# Fitting a helical minibinder to a beta-1,3-N-acetylglucosaminyltransferase family protein

The surface at issue is a patch of strands and loops on a beta-1,3-N-acetylglucosaminyltransferase family protein from the IRL clade, where aromatic and aliphatic side chains mix with charged ones. The binder is a helical miniprotein of 94 residues. All structures and binding outcomes here are computed predictions, not laboratory measurements.

Target sequence: MSSIFKLLSLTVFLALVFQAYGMCTLSDISIKHYETHDFAHGMPVWRVSITNNCGCPQSQVKLNCTGFQSYIGIDQALLAVSDTECLVKQGAPIPAAQSVFFRYAWLPKFKFEPISSKIGCT

Starting binder: HLSPGEQAAEEAAQKYEDTVEQIETVISVSRKRLKKLKRLIKAKGGKPKFIRKARRIERAFNRAKKLPPSQRVLNRLQAIYMRIVALEAEVKNN

In silico complex, binder last:
Amino acid sequence: MSSIFKLLSLTVFLALVFQAYGMCTLSDISIKHYETHDFAHGMPVWRVSITNNCGCPQSQVKLNCTGFQSYIGIDQALLAVSDTECLVKQGAPIPAAQSVFFRYAWLPKFKFEPISSKIGCT
Amino acid sequence: HLSPGEQAAEEAAQKYEDTVEQIETVISVSRKRLKKLKRLIKAKGGKPKFIRKARRIERAFNRAKKLPPSQRVLNRLQAIYMRIVALEAEVKNN
Repeated sequence: MSSIFKLLSLTVFLALVFQAYGMCTLSDISIKHYETHDFAHGMPVWRVSITNNCGCPQSQVKLNCTGFQSYIGIDQALLAVSDTECLVKQGAPIPAAQSVFFRYAWLPKFKFEPISSKIGCT
Repeated sequence: HLSPGEQAAEEAAQKYEDTVEQIETVISVSRKRLKKLKRLIKAKGGKPKFIRKARRIERAFNRAKKLPPSQRVLNRLQAIYMRIVALEAEVKNN
């Protein structure tokens, strides 16, 4: 077996091992705020991105929303808000490298933290 | 691996840092809006009642932003921001 075949075989095996050992984790969900410079009833409006930074889809993504308030409503298809948790995209997958965006109005910014997800590596 | 006491201390430090960042955001937004309010009062003729109200708010803001960071200070700064917004609306309507 040539050295090239051995190297290619090892490369494919390592890629499969990385996928099999869960290269995706909940910590690959990142959340960022952007200034919109818009105001709703005197409250600044923030745009939030929720990004899945891993190579596998993540579904049933939930955030800690304890104490979250907004002067404007949020489309439930993007973020379903309850007293303690928020459900992203009604539990639908966020594909690899994709983002979900929503806006809210409050001062100060709220710190959303991912609490659970279902990782859909093949 | 952190012990329960070490984990509690790390969580407390993180919450403190989050509160500091939130306070800094409220201060930054409030400072900008207070400057706009002062310009609006002047543009509307500089009525003494509005100047006095803005000065009282600015004094409260300056006192509050000097306090050590805490949730209570954050809540106070948020309330002061809402006073800026309310006075701005009053000035626009008069």

The target's strands contribute Glu35, Phe39, Met43, Pro44 and Trp46 to the patch, and its loops contribute His41, Gly42, Tyr71, Trp106, Leu107, Pro108, Lys109 and Lys111. Every substitution is in the binder. Each mutant is made from, and compared with, the best design so far, called the reference. The first reference is the starting binder, which has no reliable predicted placement on the target.

## Helices 1 and 3 of the binder

Were the binder to carry Leu74Gly and Tyr81Gly, how would it fare against the target?

Result: Likely worse than the reference. Neither design is placed reliably, so contacts cannot explain the loss. In general, glycine removes packing surface and loosens a helix, here helix 3.

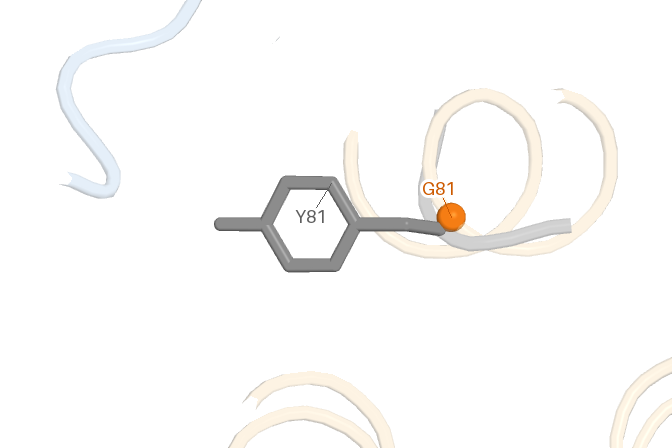
Tyr81Gly, with the old binder laid onto the new pose and no target residue near enough to draw; close-ups show old side chains in gray, new ones in orange and target residues in blue. Here and below, any dashes link polar atoms that lie close in one sampled model; only those that persist from model to model count as bonds in the text.

Do Arg33Ser and Val85Tyr tend to improve or spoil binding?

Result: They are predicted to spoil it. Helix 1 loses a long, positive side chain and helix 3 gains a bulky ring, but the binder's position remains uncertain.

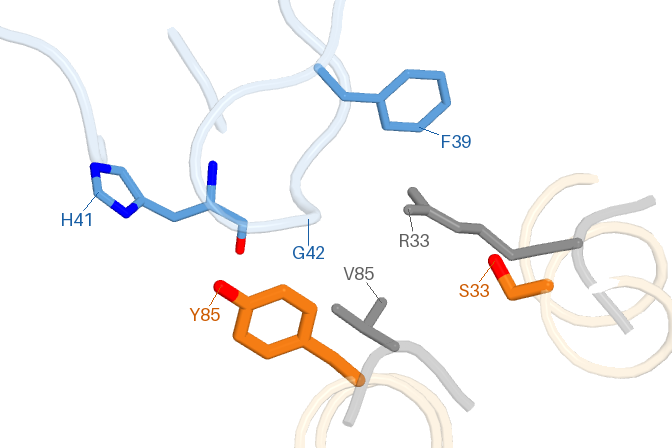
Val85Tyr and Arg33Ser, with target Phe39, His41 and Gly42.

What is the effect of Leu74Gln and Val85Ala on affinity?

Result: Predicted affinity decreases. Both substitutions make helix 3 less hydrophobic, which may matter, though there are no trustworthy contacts to consult.

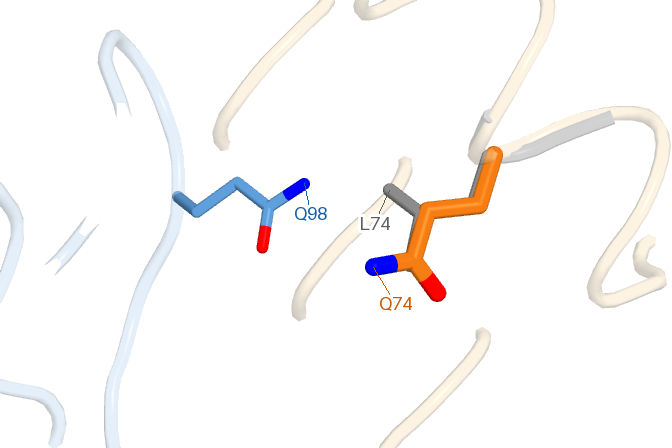
Leu74Gln, with target Gln98 and the old binder laid onto the new pose.

How would the binder fare with Gln22Phe and Arg33Glu?

Result: Likely worse than the reference. Helix 1 trades an amide for an aromatic ring and has a charge reversed, without settling on the target. The two effects cannot be separated.

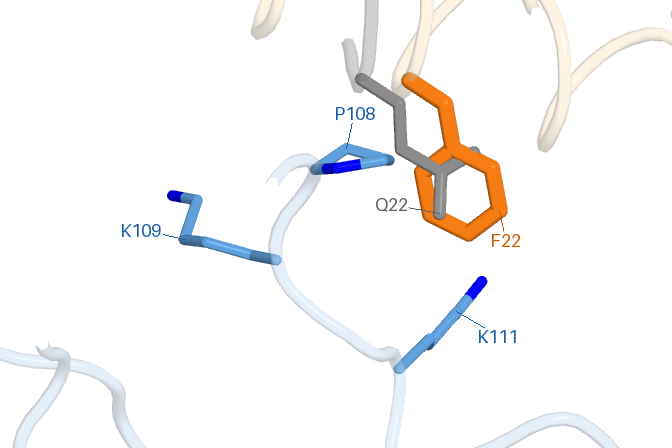
Gln22Phe, with target Pro108, Lys109 and Lys111.

Would Asp18Pro and Val26Ala help or harm binding?

Result: They are expected to harm it. Proline can kink helix 1, and alanine offers less nonpolar surface than valine. With no dependable pose, both explanations are conjecture.

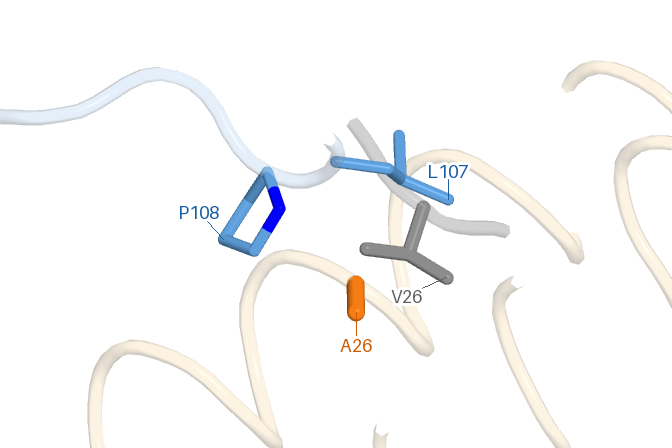
Val26Ala, with target Leu107 and Pro108.

How do Arg33Ile and Asn75Asp affect affinity?

Result: Computed affinity falls. Helix 1 loses a positive charge and helix 3 gains a negative one, but the complex is too uncertain to show which matters.

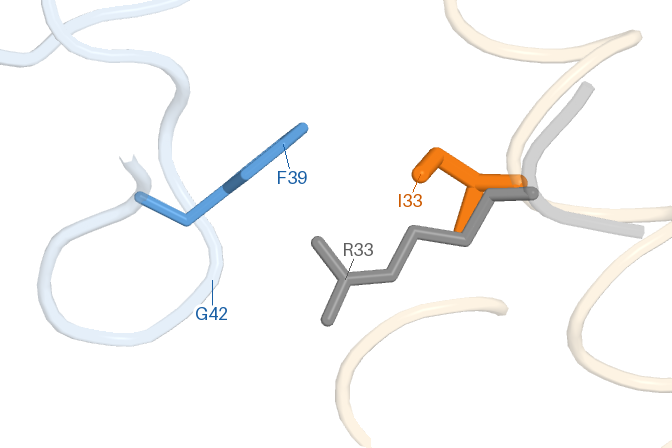
Arg33Ile, with target Phe39 and Gly42.

Were the binder to carry Gln78Tyr and Val85Gln, how would it compare?

Result: Likely worse than the reference. On helix 3, a ring replaces an amide and an amide replaces a small hydrophobic group. No clear binding arrangement emerges to explain the decline.

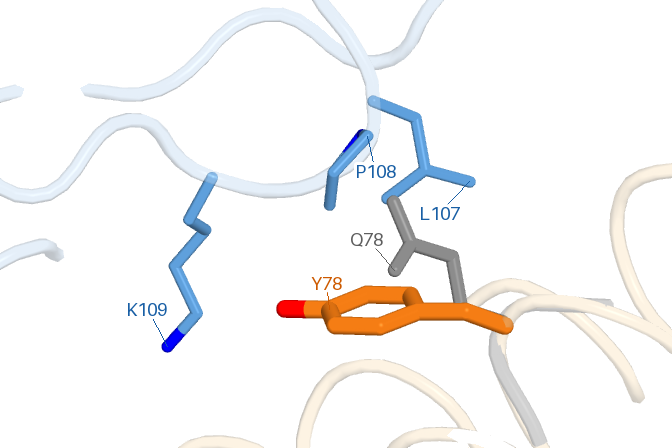
Gln78Tyr, with target Leu107, Pro108 and Lys109 and the old binder laid onto the new pose.

## Binder position 82 and helix 1

Do Lys32Glu and Met82Gln tend to improve or spoil binding?

Result: They are predicted to spoil it. A charge flips on helix 1, and a flexible nonpolar side chain on helix 3 becomes polar. The placement is still doubtful, leaving the cause open.

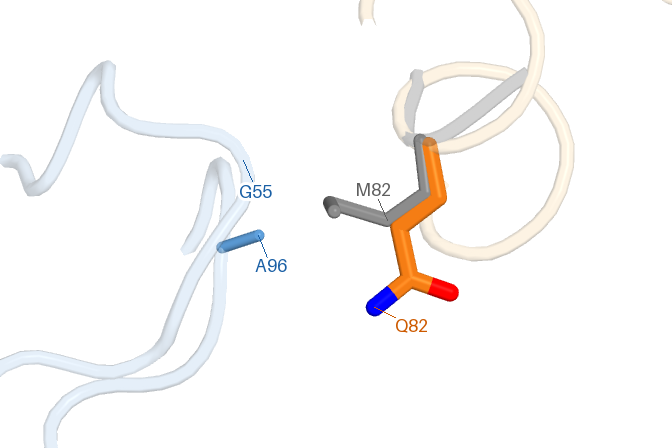
Met82Gln, with target Gly55 and Ala96 and the old binder laid onto the new pose.

What does Arg33Phe do to affinity?

Result: Modelled affinity decreases. Because this substitution comes alone, it shows that phenylalanine serves less well than arginine at this helix 1 position in the starting binder. No reliable contacts say why.

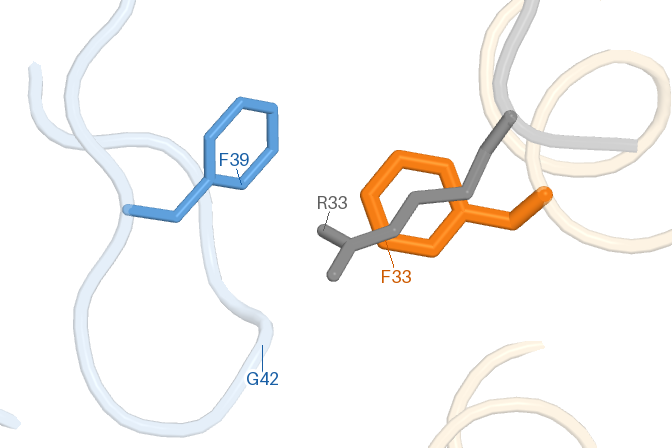
Arg33Phe, with target Phe39 and Gly42.

How would a mutant with Gln22Lys and Met82Phe fare?

Result: Likely worse than the reference, which is still the starting binder. An added positive charge on helix 1 and a ring on helix 3 leave the interface undefined.

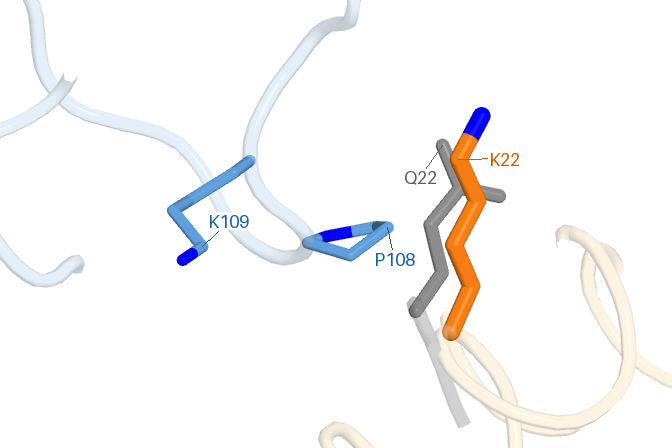
Gln22Lys, with target Pro108 and Lys109.

Would Arg33Lys and Met82Phe help or harm binding?

Result: They are predicted to help greatly, and this mutant becomes the reference. The binder now takes a well-defined position. Its Phe82 rests against target Met43 and Trp106, while its Lys33 only grazes target Phe39 and Gly42.

A flat, hydrophobic ring suits methionine and tryptophan neighbours, so Phe82 is a plausible anchor. It cannot take sole credit, however, since the previous mutant also carries it. Either Lys22 cancels its benefit there, or Lys33 contributes here, or both.

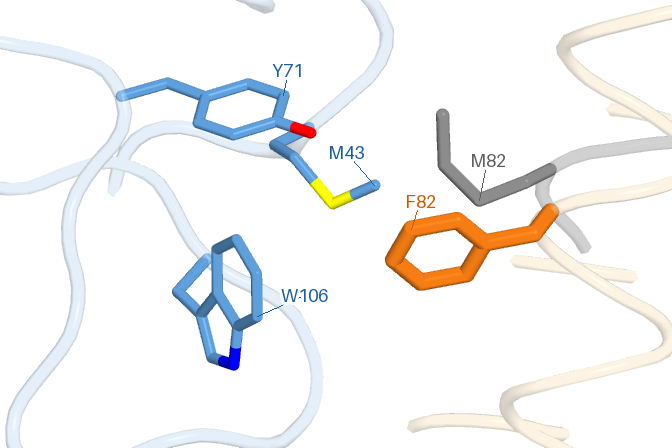
Met82Phe, with target Met43, Tyr71 and Trp106.

What is the effect of Lys33Trp and Phe82Ile on affinity?

Result: Predicted affinity drops sharply, and the defined pose is lost. Branched isoleucine may fail to cover target Met43 and Trp106 as the ring does, or tryptophan may be too bulky where lysine brushes target Phe39 and Gly42.

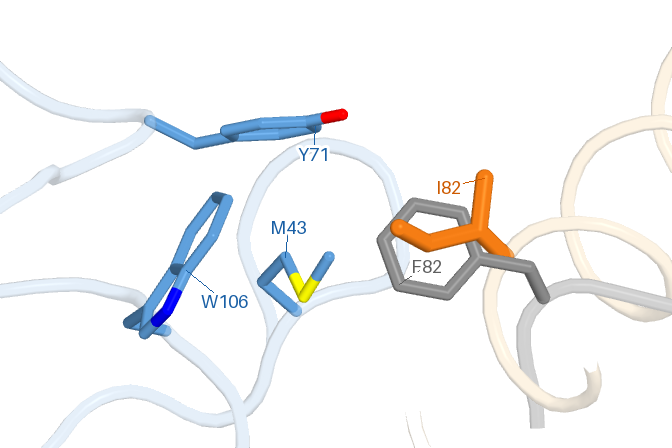
Phe82Ile, with target Met43, Tyr71 and Trp106.

## The helices opposite the target's loops and strands

Were the binder to carry Leu74Ile and Val85Ser, how would it fare?

Result: Likely far worse than the reference. In the reference, helix 3 sets Leu74 against target Pro108 and Val85 against target Gly42, whereas the mutant has no dependable placement. Isoleucine branches closer to the backbone and may fit the proline poorly, while serine gives up nonpolar surface. Either could be responsible.

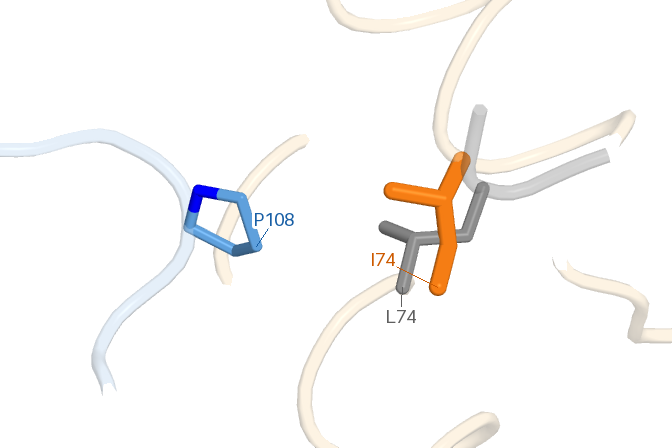
Leu74Ile, with target Pro108.

Does Val29Tyr tend to improve or spoil binding?

Result: It is predicted to improve it, and Tyr29 is carried forward. Valine at this helix 1 position reaches only target Leu107. Tyrosine keeps that contact, extends to target Phe39, Pro44 and Trp46, and hydrogen-bonds to target Glu35. The gain probably comes from matching a hydrophobic patch with a ring and its acidic edge with a hydroxyl.

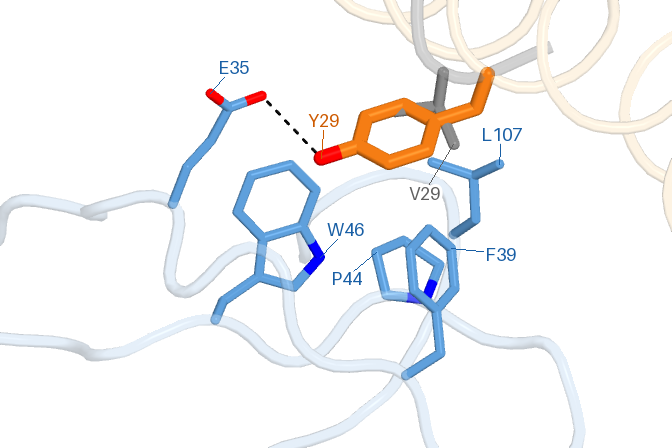
Val29Tyr, with target Glu35, Phe39, Pro44, Trp46 and Leu107.

How does Ile84Ala affect affinity?

Result: There is no discernible effect on predicted affinity, and the reference stands. Neither side chain at this helix 3 position makes lasting contact with the target, which probably explains why trimming it is tolerated.

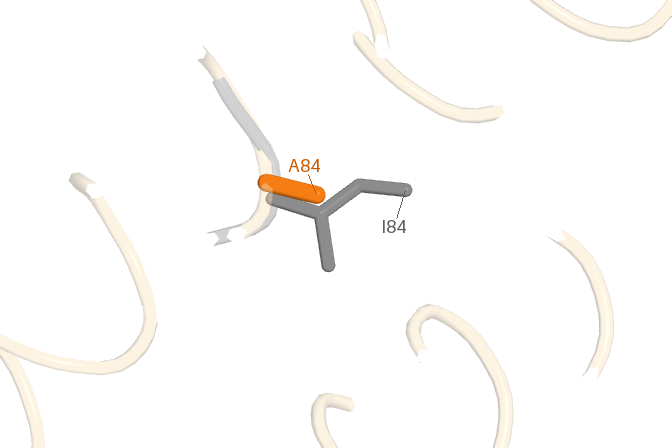
Ile84Ala, with no target residue near enough to draw.

How would the binder fare with Glu17Arg?

Result: Likely on par with the reference, so Glu17 stays. This helix 1 position has no steady partner on the target before or after, and its charge appears to matter little.

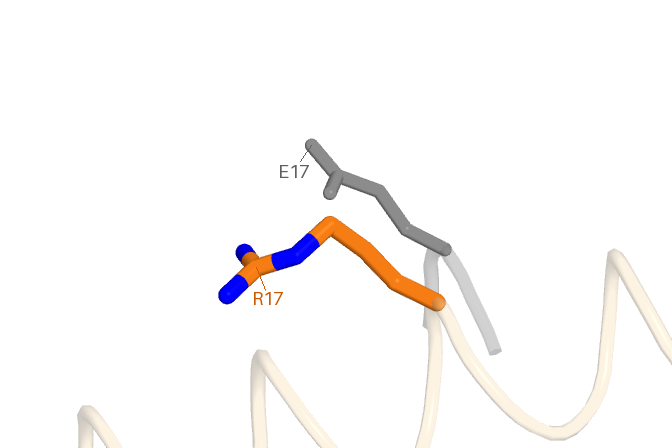
Glu17Arg, with no target residue close enough to show.

Would Tyr81Gly alone help or harm binding?

Result: It is expected to harm it severely. On helix 3, Tyr81 hydrogen-bonds to the backbone of target Gly42 and lies against target Met43 and Leu107. With glycine, the binder can no longer be placed reliably. Lost packing, the lost hydrogen bond and a more flexible helix could all contribute.

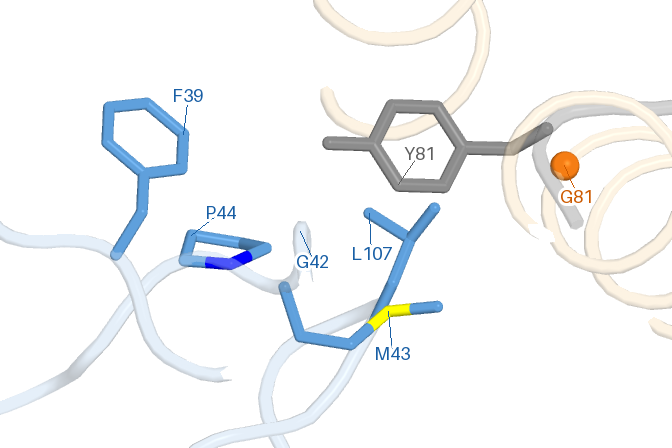
Tyr81Gly, with target Phe39, Gly42, Met43, Pro44 and Leu107.

What does Val85Asn do to affinity?

Result: Computed affinity is about the same, and Val85 stays. Like valine, asparagine on helix 3 sits against target Gly42, and it adds a hydrogen bond to that residue's backbone. Binder Lys33 also settles against target Phe39. The added contacts bring no evident gain, perhaps because the amide must give up bonds to water.

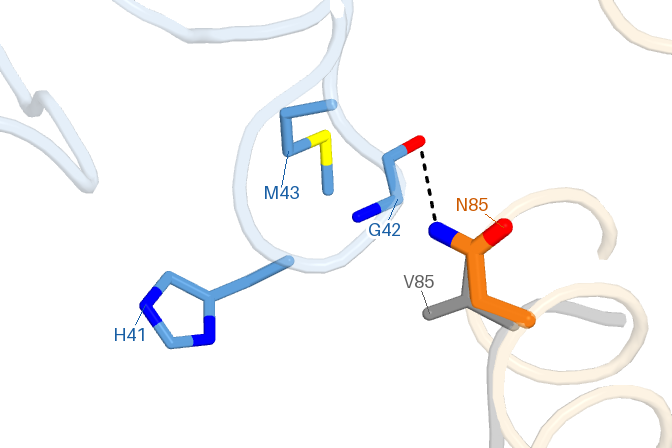
Val85Asn, with target His41, Gly42 and Met43.

Were the binder to carry Thr25Leu and Asn75Asp, how would it compare?

Result: Likely better than the reference, and both substitutions are kept. On helix 1, Thr25 meets only target Trp46, whereas Leu25 also reaches target Leu107 and Lys109. Position 75 on helix 3 has no lasting target contact in either form. Leucine's broader nonpolar surface is the likelier explanation, but no mutant isolates it.

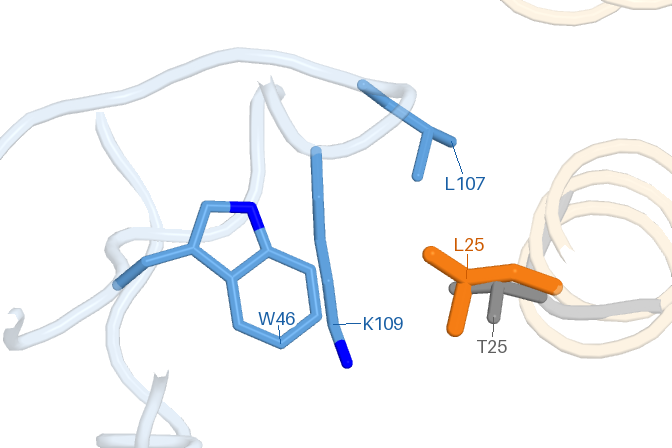
Thr25Leu, with target Trp46, Leu107 and Lys109.

## The whole interface

The best design overall carries Thr25Leu, Val29Tyr, Arg33Lys, Asn75Asp and Met82Phe. It is predicted to bind far better than the starting binder, through a confidently modelled interface.

Final binder: HLSPGEQAAEEAAQKYEDTVEQIELVISYSRKKLKKLKRLIKAKGGKPKFIRKARRIERAFNRAKKLPPSQRVLDRLQAIYFRIVALEAEVKNN

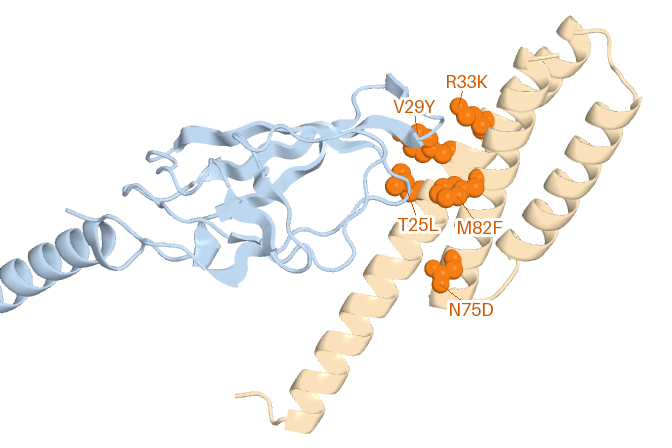
The final complex, with the target in pale blue, the binder in pale orange and side chains that differ from the start as orange spheres.

The predictions favor two helices that gather hydrophobic side chains around target Leu107 and Pro108. On helix 1, they favor tyrosine at position 29, spanning the patch around target Phe39 and Trp46 and bonding to target Glu35, with aliphatic Leu25 and Val26 alongside. Polar residues complete this side: binder Asp18 forms a salt bridge with target Lys111, and binder Gln22 rests on target Pro108 and bonds to the backbone of target Lys109.

On helix 3, they favor aromatic rings at positions 81 and 82: tyrosine to reach the backbone of target Gly42, and phenylalanine to cover target Met43 and Trp106. Binder Leu74 and Gln78 meet target Pro108, with the glutamine also bonding to the backbone of target Leu107. Binder position 85 accepts valine or asparagine. The evidence is most direct for Tyr29 and Tyr81, since each is tested alone.

The predictions disfavor glycine at binder position 81 and phenylalanine at 33. Less certainly, because the substitutions come in pairs, they also disfavor losing the ring at 82 or replacing Asp18, Gln22, Val26, Leu74 or Gln78. They suggest little to gain at positions 17 and 84, which lack steady contact with the target.